The target is a DUF1353 domain-containing protein from Opitutaceae: MTAEPQIRYNRLAGYKYRLAAGVRIPVPEFPRTLEIHHKYFRLMRGTLSIKEGYCWDGASGPTIDTPSAVAASLPHDVLYQAIRAGLIPPTFRDNADRVLYRVARERGMPWWRALYFFVAVRIAGGKCVRPRPSEPSETILVA

The starting design is a 78-residue minibinder: GRPQRFAIVDFWPQSDDEFLLVVNWFSPQGELEKSYAALFYDPADQRAKADRIIAEIRAQLAVEAAEAEAEEGGEPSN

Folding the sequences together gives this model.
């Protein structure tokens, strides 16, 4: 079995979680040239680094959070936050959803449950990454 | 025309003082190859950066078009 990074977290009231120690999570679903620079997280060369103290809501589905669901939701929520903040384009939602599936599976989630979460975010996740504002002020096609 | 790589440059007003520039490069098939995103606090700086990126993209596309033309050959007519 390939070693996977440990994700240490505390449960907060209201089903929020707080990262207890920084973690690095490989995200090969993302281009290695893509960079994200944020106060609480960073993406460089296909590795997502998340700082101690980051808070997220877990899987946020109709099912009970399990350790694998909590673990998979962490990089997914970070990447969705990056999209909402405009740090990466909304087209990367697809890549973020694939990260959710892969991490869930790596953490022992049965394939049918991981597929359920993947399908759920494919259906519902678009509203969660809505850009701000509704359209750019100017768009230039360079061809 | 022959399919060609292209880029989309988007100017996003984030707030009164924050201006996001996003550039996405695409393969001829429309697959995303590269992204750039940066925050600016002066729209003149945002515009200047966008203009330089656009110029670099156009120069690269011109080189690619010239190379494709040379590969197809300049067959002399009789």
């Amino acid at each position: 079995m390939t070693a996977e990074p440990q994700i240490r977290y505390n449960r907060l009231a209201g089903y929020k979680y707080r990262l207890a120690a920084g973690v690095r999570i490989p995200v090969p679903e993302f281009p290695r040239t893509l960079e994200i620079h944020h106060k609480y997280f960073r993406l460089m060369r296909g590795t997502l680094s998340i700082k101690e103290g980051y808070c997220w809501d877990g899987a946020s589905g109709p099912t009970i959070d399990t350790p694998s669901a909590v673990a998979a939701s962490l990089p997914h929520d970070v990447l969705y936050q990056a999209i909402r903040a405009g740090l990466i384009p909304p087209t990367f939602r697809d890549n973020a959803d694939r990260v959710l599936y892969r991490v869930a599976r790596e953490r022992g989630m049965p394939w049918w449950r991981a597929l359920y979460f993947f399908v759920a975010v494919r259906i519902a996740g678009g509203k969660c990454v809505r850009p701000r504002p509704s359209e750019p002020s100017e768009t230039i096609l360079v061809a | 025309g022959r399919p060609q790589r292209f880029a989309i440059v988007d100017f996003w007003p984030q707030s009164d003082d924050e201006f996001l520039l996003v550039v996405n490069w695409f393969s001829p098939q429309g697959e995303l190859e590269k992204s750039y995103a940066a925050l600016f606090y002066d729209p003149a700086d945002q515009r200047a950066k966008a203009d330089r990126i656009i110029a670099e993209i156009r120069a690269q596309l011109a080189v690619e078009a010239a190379e494709a033309e040379a590969e197809e050959g300049g067959e002399p007519s009789n």

The site on the target takes in the strand L34–H38 with flanking T33 and K39, the patch A85–L87, and the C-terminal stretch S134–A143, which includes the strand S137–V142. All structures and binding effects here are computational estimates, untested by experiment. The starting design, our first incumbent, has no reliably modeled pose.

## Design 1

Mutating W to E at position 12 and E to H at position 33 reduces predicted binding. The binder trades an aromatic ring for a charge on its first strand and loses an acid on its third. Neither version docks convincingly, so contacts cannot explain the loss.

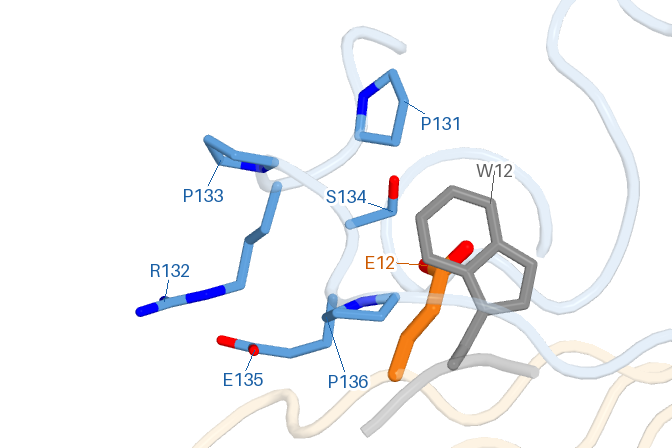
W to E at position 12 near target P131–P136, with the old side chain gray, the new one orange and target residues blue. The close-ups each come from a single predicted structure, whose polar contacts are dashed; some don't hold up in repeat predictions, and the text doesn't count them.

## Design 2

Q to R at position 4, with E to L at position 33, is predicted to be deleterious. A binder loop gains a positive charge and the third strand a hydrophobic side chain, but the pose stays uncertain.

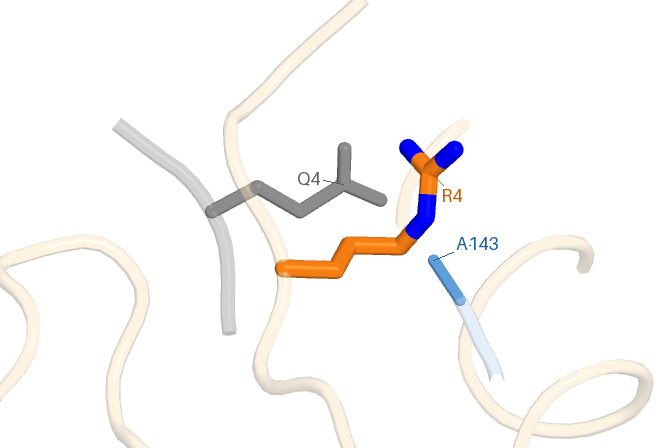
Q to R at position 4, near target A143.

## Design 3

With I to L at position 8 and L to E at position 32, predicted affinity falls. The first strand loses a β-branched residue, which sheets generally favor, and a loop gains an acid. There is still no trustworthy interface to interpret.

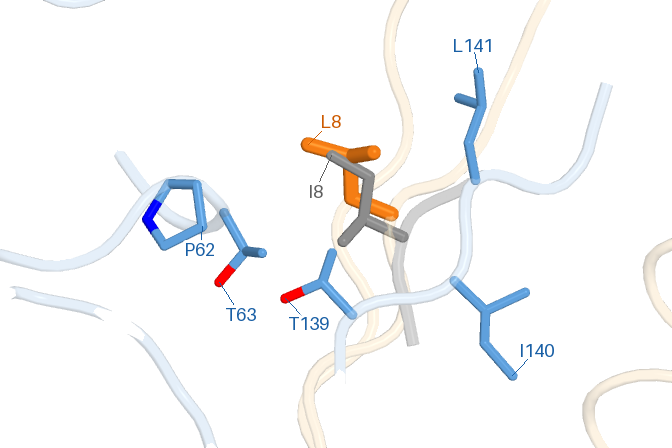
I to L at position 8 near target T139–L141, with the old binder overlaid on the new pose.

## Design 4

Q to L at position 14 and W to Q at position 25 give a predicted loss. Removing a large aromatic from the binder's second strand might weaken its fold, though without a settled pose that is conjecture.

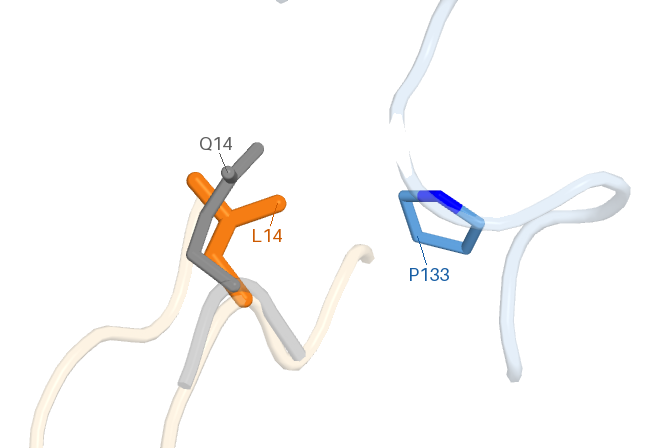
Q to L at position 14 near target P133, with the old binder overlaid on the new pose.

## Design 5

After V to K at position 9 and R to N at position 47, predicted binding is reduced. The binder's first strand gains a charge, its helix loses one, and its placement remains unresolved.

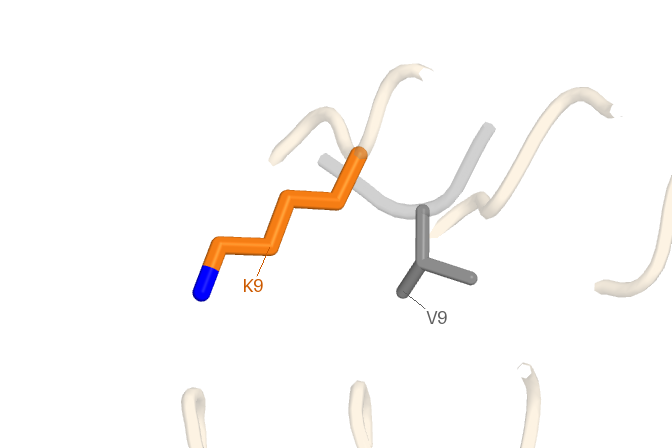
V to K at position 9, with the old binder overlaid on the new pose and no target residue close enough to draw.

## Design 6

I to D at position 8 plus I to Q at position 57 is predicted to be deleterious. Both replace hydrophobic residues with polar ones, and aspartate is a poor strand former. No dependable pose emerges, so the starting design remains the incumbent.

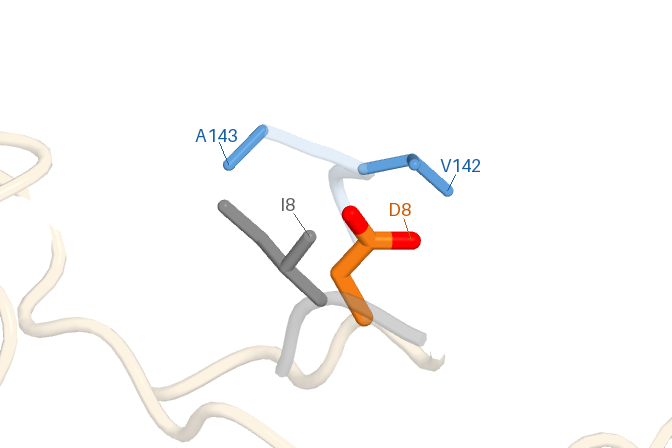
I to D at position 8 near target V142 and A143, with the old binder overlaid on the new pose.

## Design 7

E to I at position 33 and R to K at position 58 bring a large predicted gain. The binder now docks in a defined pose, its first and third strands pairing with the target's strands through backbone hydrogen bonds. Binder K58 rests against target V142, while I33 only grazes target T33. Isoleucine may help by favoring strand geometry, but the mutations are not tested separately. Both carry forward in the new incumbent.

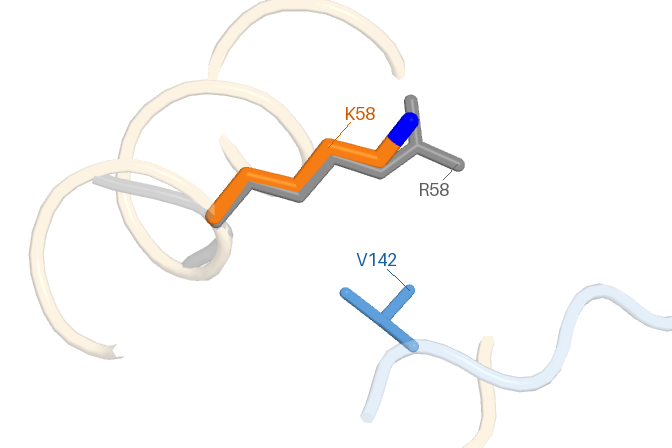
R to K at position 58 beside target V142, with the old binder overlaid on the new pose.

## Design 8

Predicted affinity falls with A to G at position 7 and S to K at position 35. Both positions keep their backbone hydrogen bonds, 7 to target V142 and 35 to target T33 and E35, and the lysine adds packing on target L34. Binder V9 and D10 also gain contacts, but binder R47 loses its salt bridge to target E138, and binder F6 and I54 leave target A143 and I140, respectively. A flexible glycine may loosen this side of the interface.

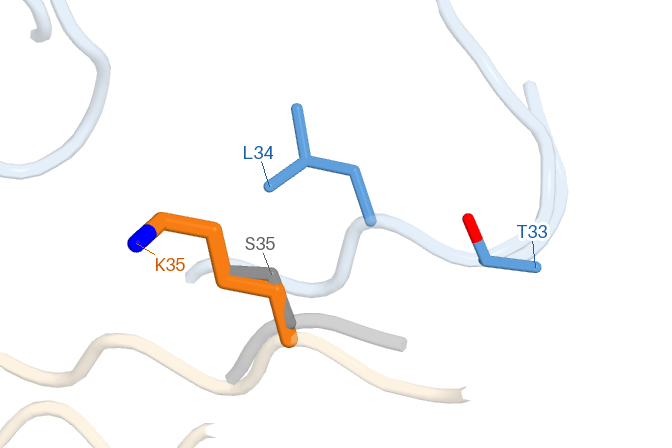
S to K at position 35, near target T33 and L34.

## Design 9

D to Q at position 10 and K to R at position 58 improve predicted binding. Binder Q10 still lies against target T139 but lacks the aspartate's hydrogen bond, and binder F11 loses contact with target I140. The restored R58 packs on target V142 as lysine did. These contacts do not explain the gain, although removing an acid near target E138 could ease repulsion. This design becomes the incumbent.

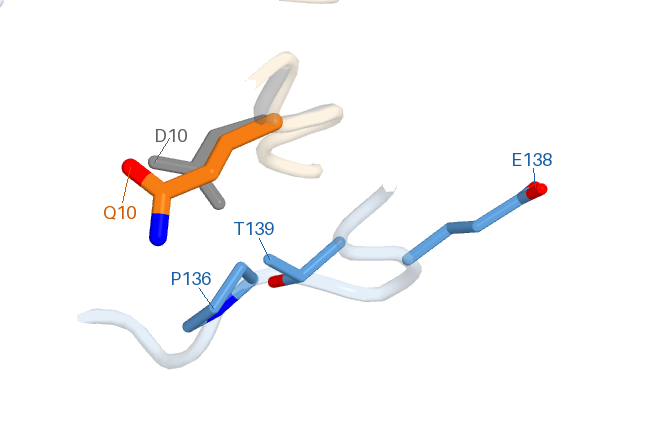
D to Q at position 10, near target P136, E138 and T139.

## Design 10

I to E at position 33 with S to Y at position 35 is predicted to be about neutral. Backbone hydrogen bonding holds at both positions. The tyrosine also packs against target L34, L87 and P89 and hydrogen-bonds to the L87 backbone. Isoleucine at 33 is thus dispensable in this setting, though the new contacts may be offsetting its removal. The incumbent stays.

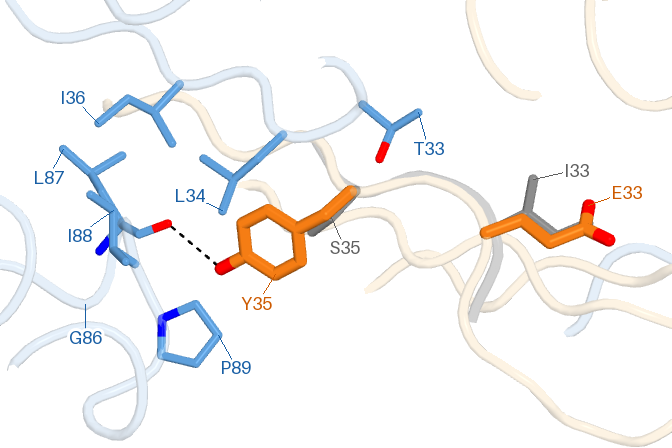
S to Y at position 35 and I to E at position 33, near target T33, L34, L87 and P89.

## Design 11

I to V at position 57 and R to W at position 58 cause a large predicted loss. In the incumbent, both of these helix residues pack against target V142, and the variant no longer has a reliable pose. Shortening one side chain and putting a bulky ring beside it plausibly spoils the fit around that valine.

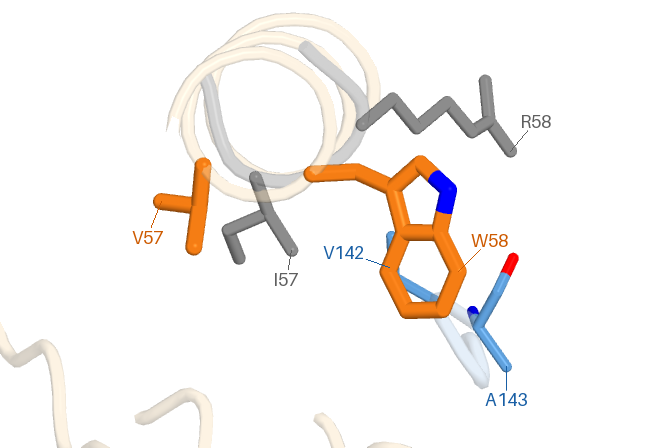
R to W at position 58 and I to V at position 57 near target V142 and A143, with the variant overlaid on the earlier pose.

## Design 12

With S to A at position 15 and L to Y at position 20, predicted affinity falls sharply. Binder S15 has no consistent target contact, whereas L20 sits against target G86 and L87. The pose becomes uncertain, perhaps because tyrosine is too large there.

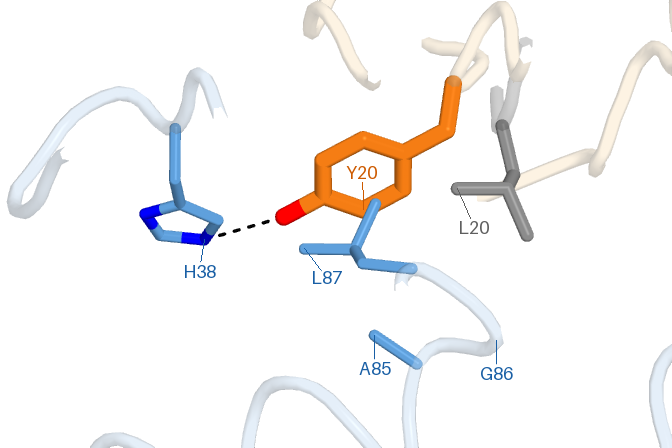
L to Y at position 20, near target H38 and A85–L87.

## Design 13

E to Q at position 18 and L to I at position 20 are predicted to be strongly deleterious. Binder position 18 still makes no lasting contact, and I20 keeps the packing on target G86 and L87. Binder Q10 and L39 even gain contacts, with target P136 and H38 respectively. The loss has no evident explanation in the contacts.

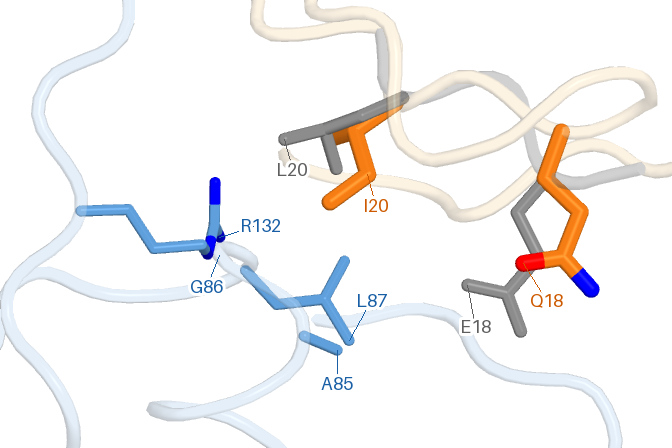
L to I at position 20 and E to Q at position 18, near target A85–L87 and R132.

## Design 14

Predicted binding is greatly reduced by F to Y at position 6 and I to V at position 57. The strand pairing slips by one residue: binder A7 bonds to target L141 instead of V142, and binder V9 to target T139 instead of I140. The aromatic at 6 moves from target L141 and A143 to V142, while residue 57 moves from V142 to L141. Either the added hydroxyl or the shorter helix residue could disfavor the original register.

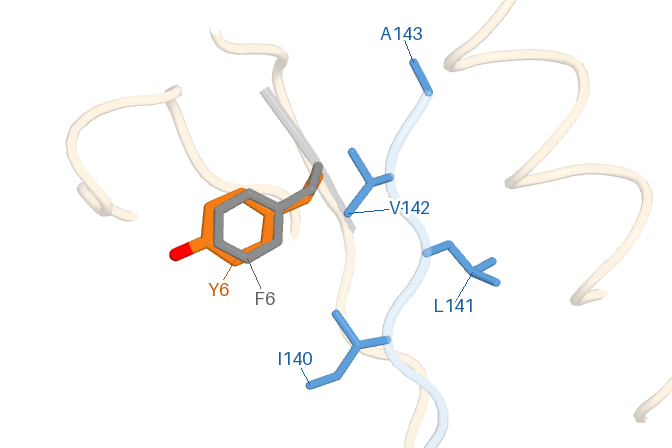
F to Y at position 6, near target I140–A143.

## Design 15

Q to L at position 14 and E to D at position 64 produce a large predicted loss. Binder Q14 only brushes target A85 and S134, and leucine instead packs on target P133. Helix position 64 has no steady contact either way. Aspartate's lower helix propensity might matter, but the contacts offer no clear cause.

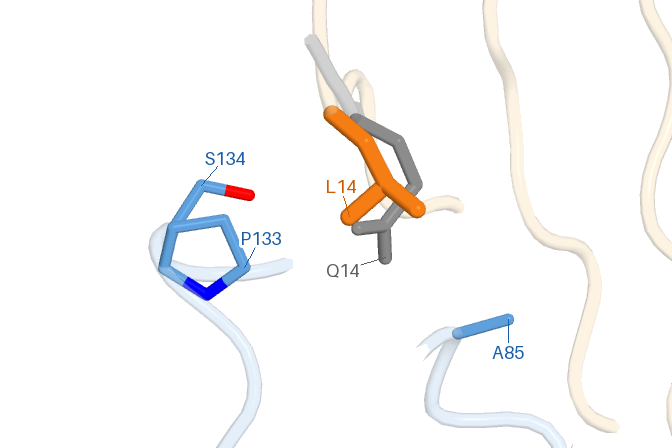
Q to L at position 14, near target A85, P133 and S134.

## Design 16

On mutating S to F at position 35 and A to I at position 38, predicted affinity drops steeply. In the incumbent, S35 pairs with target T33 and E35, and A38 lightly touches target H37 and L87. The variant has no dependable pose. Since design 10 accommodates a ring at 35, crowding by I38 is the likelier cause, although phenylalanine also lacks tyrosine's hydrogen-bonding hydroxyl.

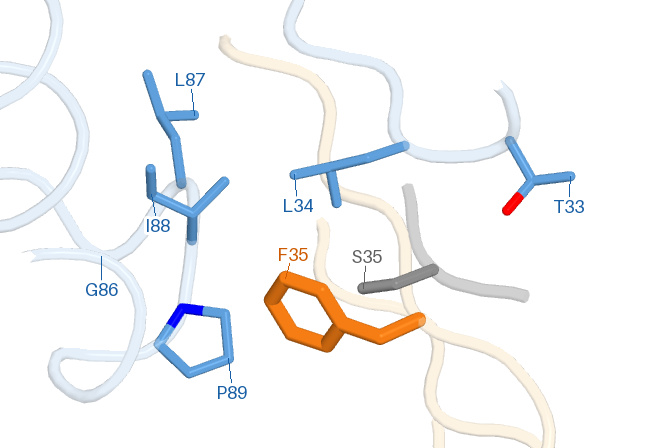
S to F at position 35, near target T33, L34 and G86–P89.

## What the target wants

Design 9 is the best overall, with a confidently modeled interface and a large predicted gain over the start. It differs only by D to Q at position 10 and E to I at position 33: GRPQRFAIVQFWPQSDDEFLLVVNWFSPQGELIKSYAALFYDPADQRAKADRIIAEIRAQLAVEAAEAEAEEGGEPSN

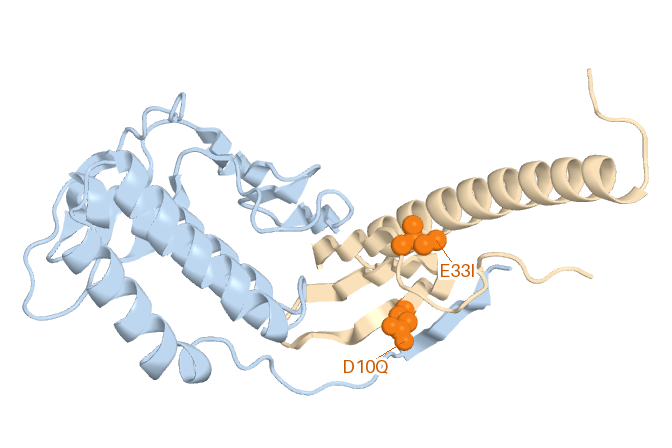
The final complex, with the target pale blue, the binder pale orange and side chains that differ from the start as orange spheres.

The predictions favor a binder that pairs with both target strands. Binder A7, V9 and F11 make backbone hydrogen bonds along target S137–V142, while I33, S35, A37 and L39 do so along target T33–H37. These positions appear to need side chains that preserve strand geometry.

Packing surrounds that framework. Binder I54, I57 and the long side chain of R58 cover target V142, and F6 and L61 meet target A143. Binder W12 and P13 lie against target P136, and L20 against target G86 and L87. The positive charge of binder R47 complements target E138. The best design has a neutral residue at position 10, and position 35 can take serine or, alongside E33, tyrosine.

The models argue against glycine at 7, tyrosine at 6, valine at 57, tryptophan at 58, replacing L20 and enlarging A38. Each was tested with a second mutation, so these cautions are inferences. Extra contacts alone are a poor guide, and the safer course in these predictions is to preserve the strand register and the packing around target V142.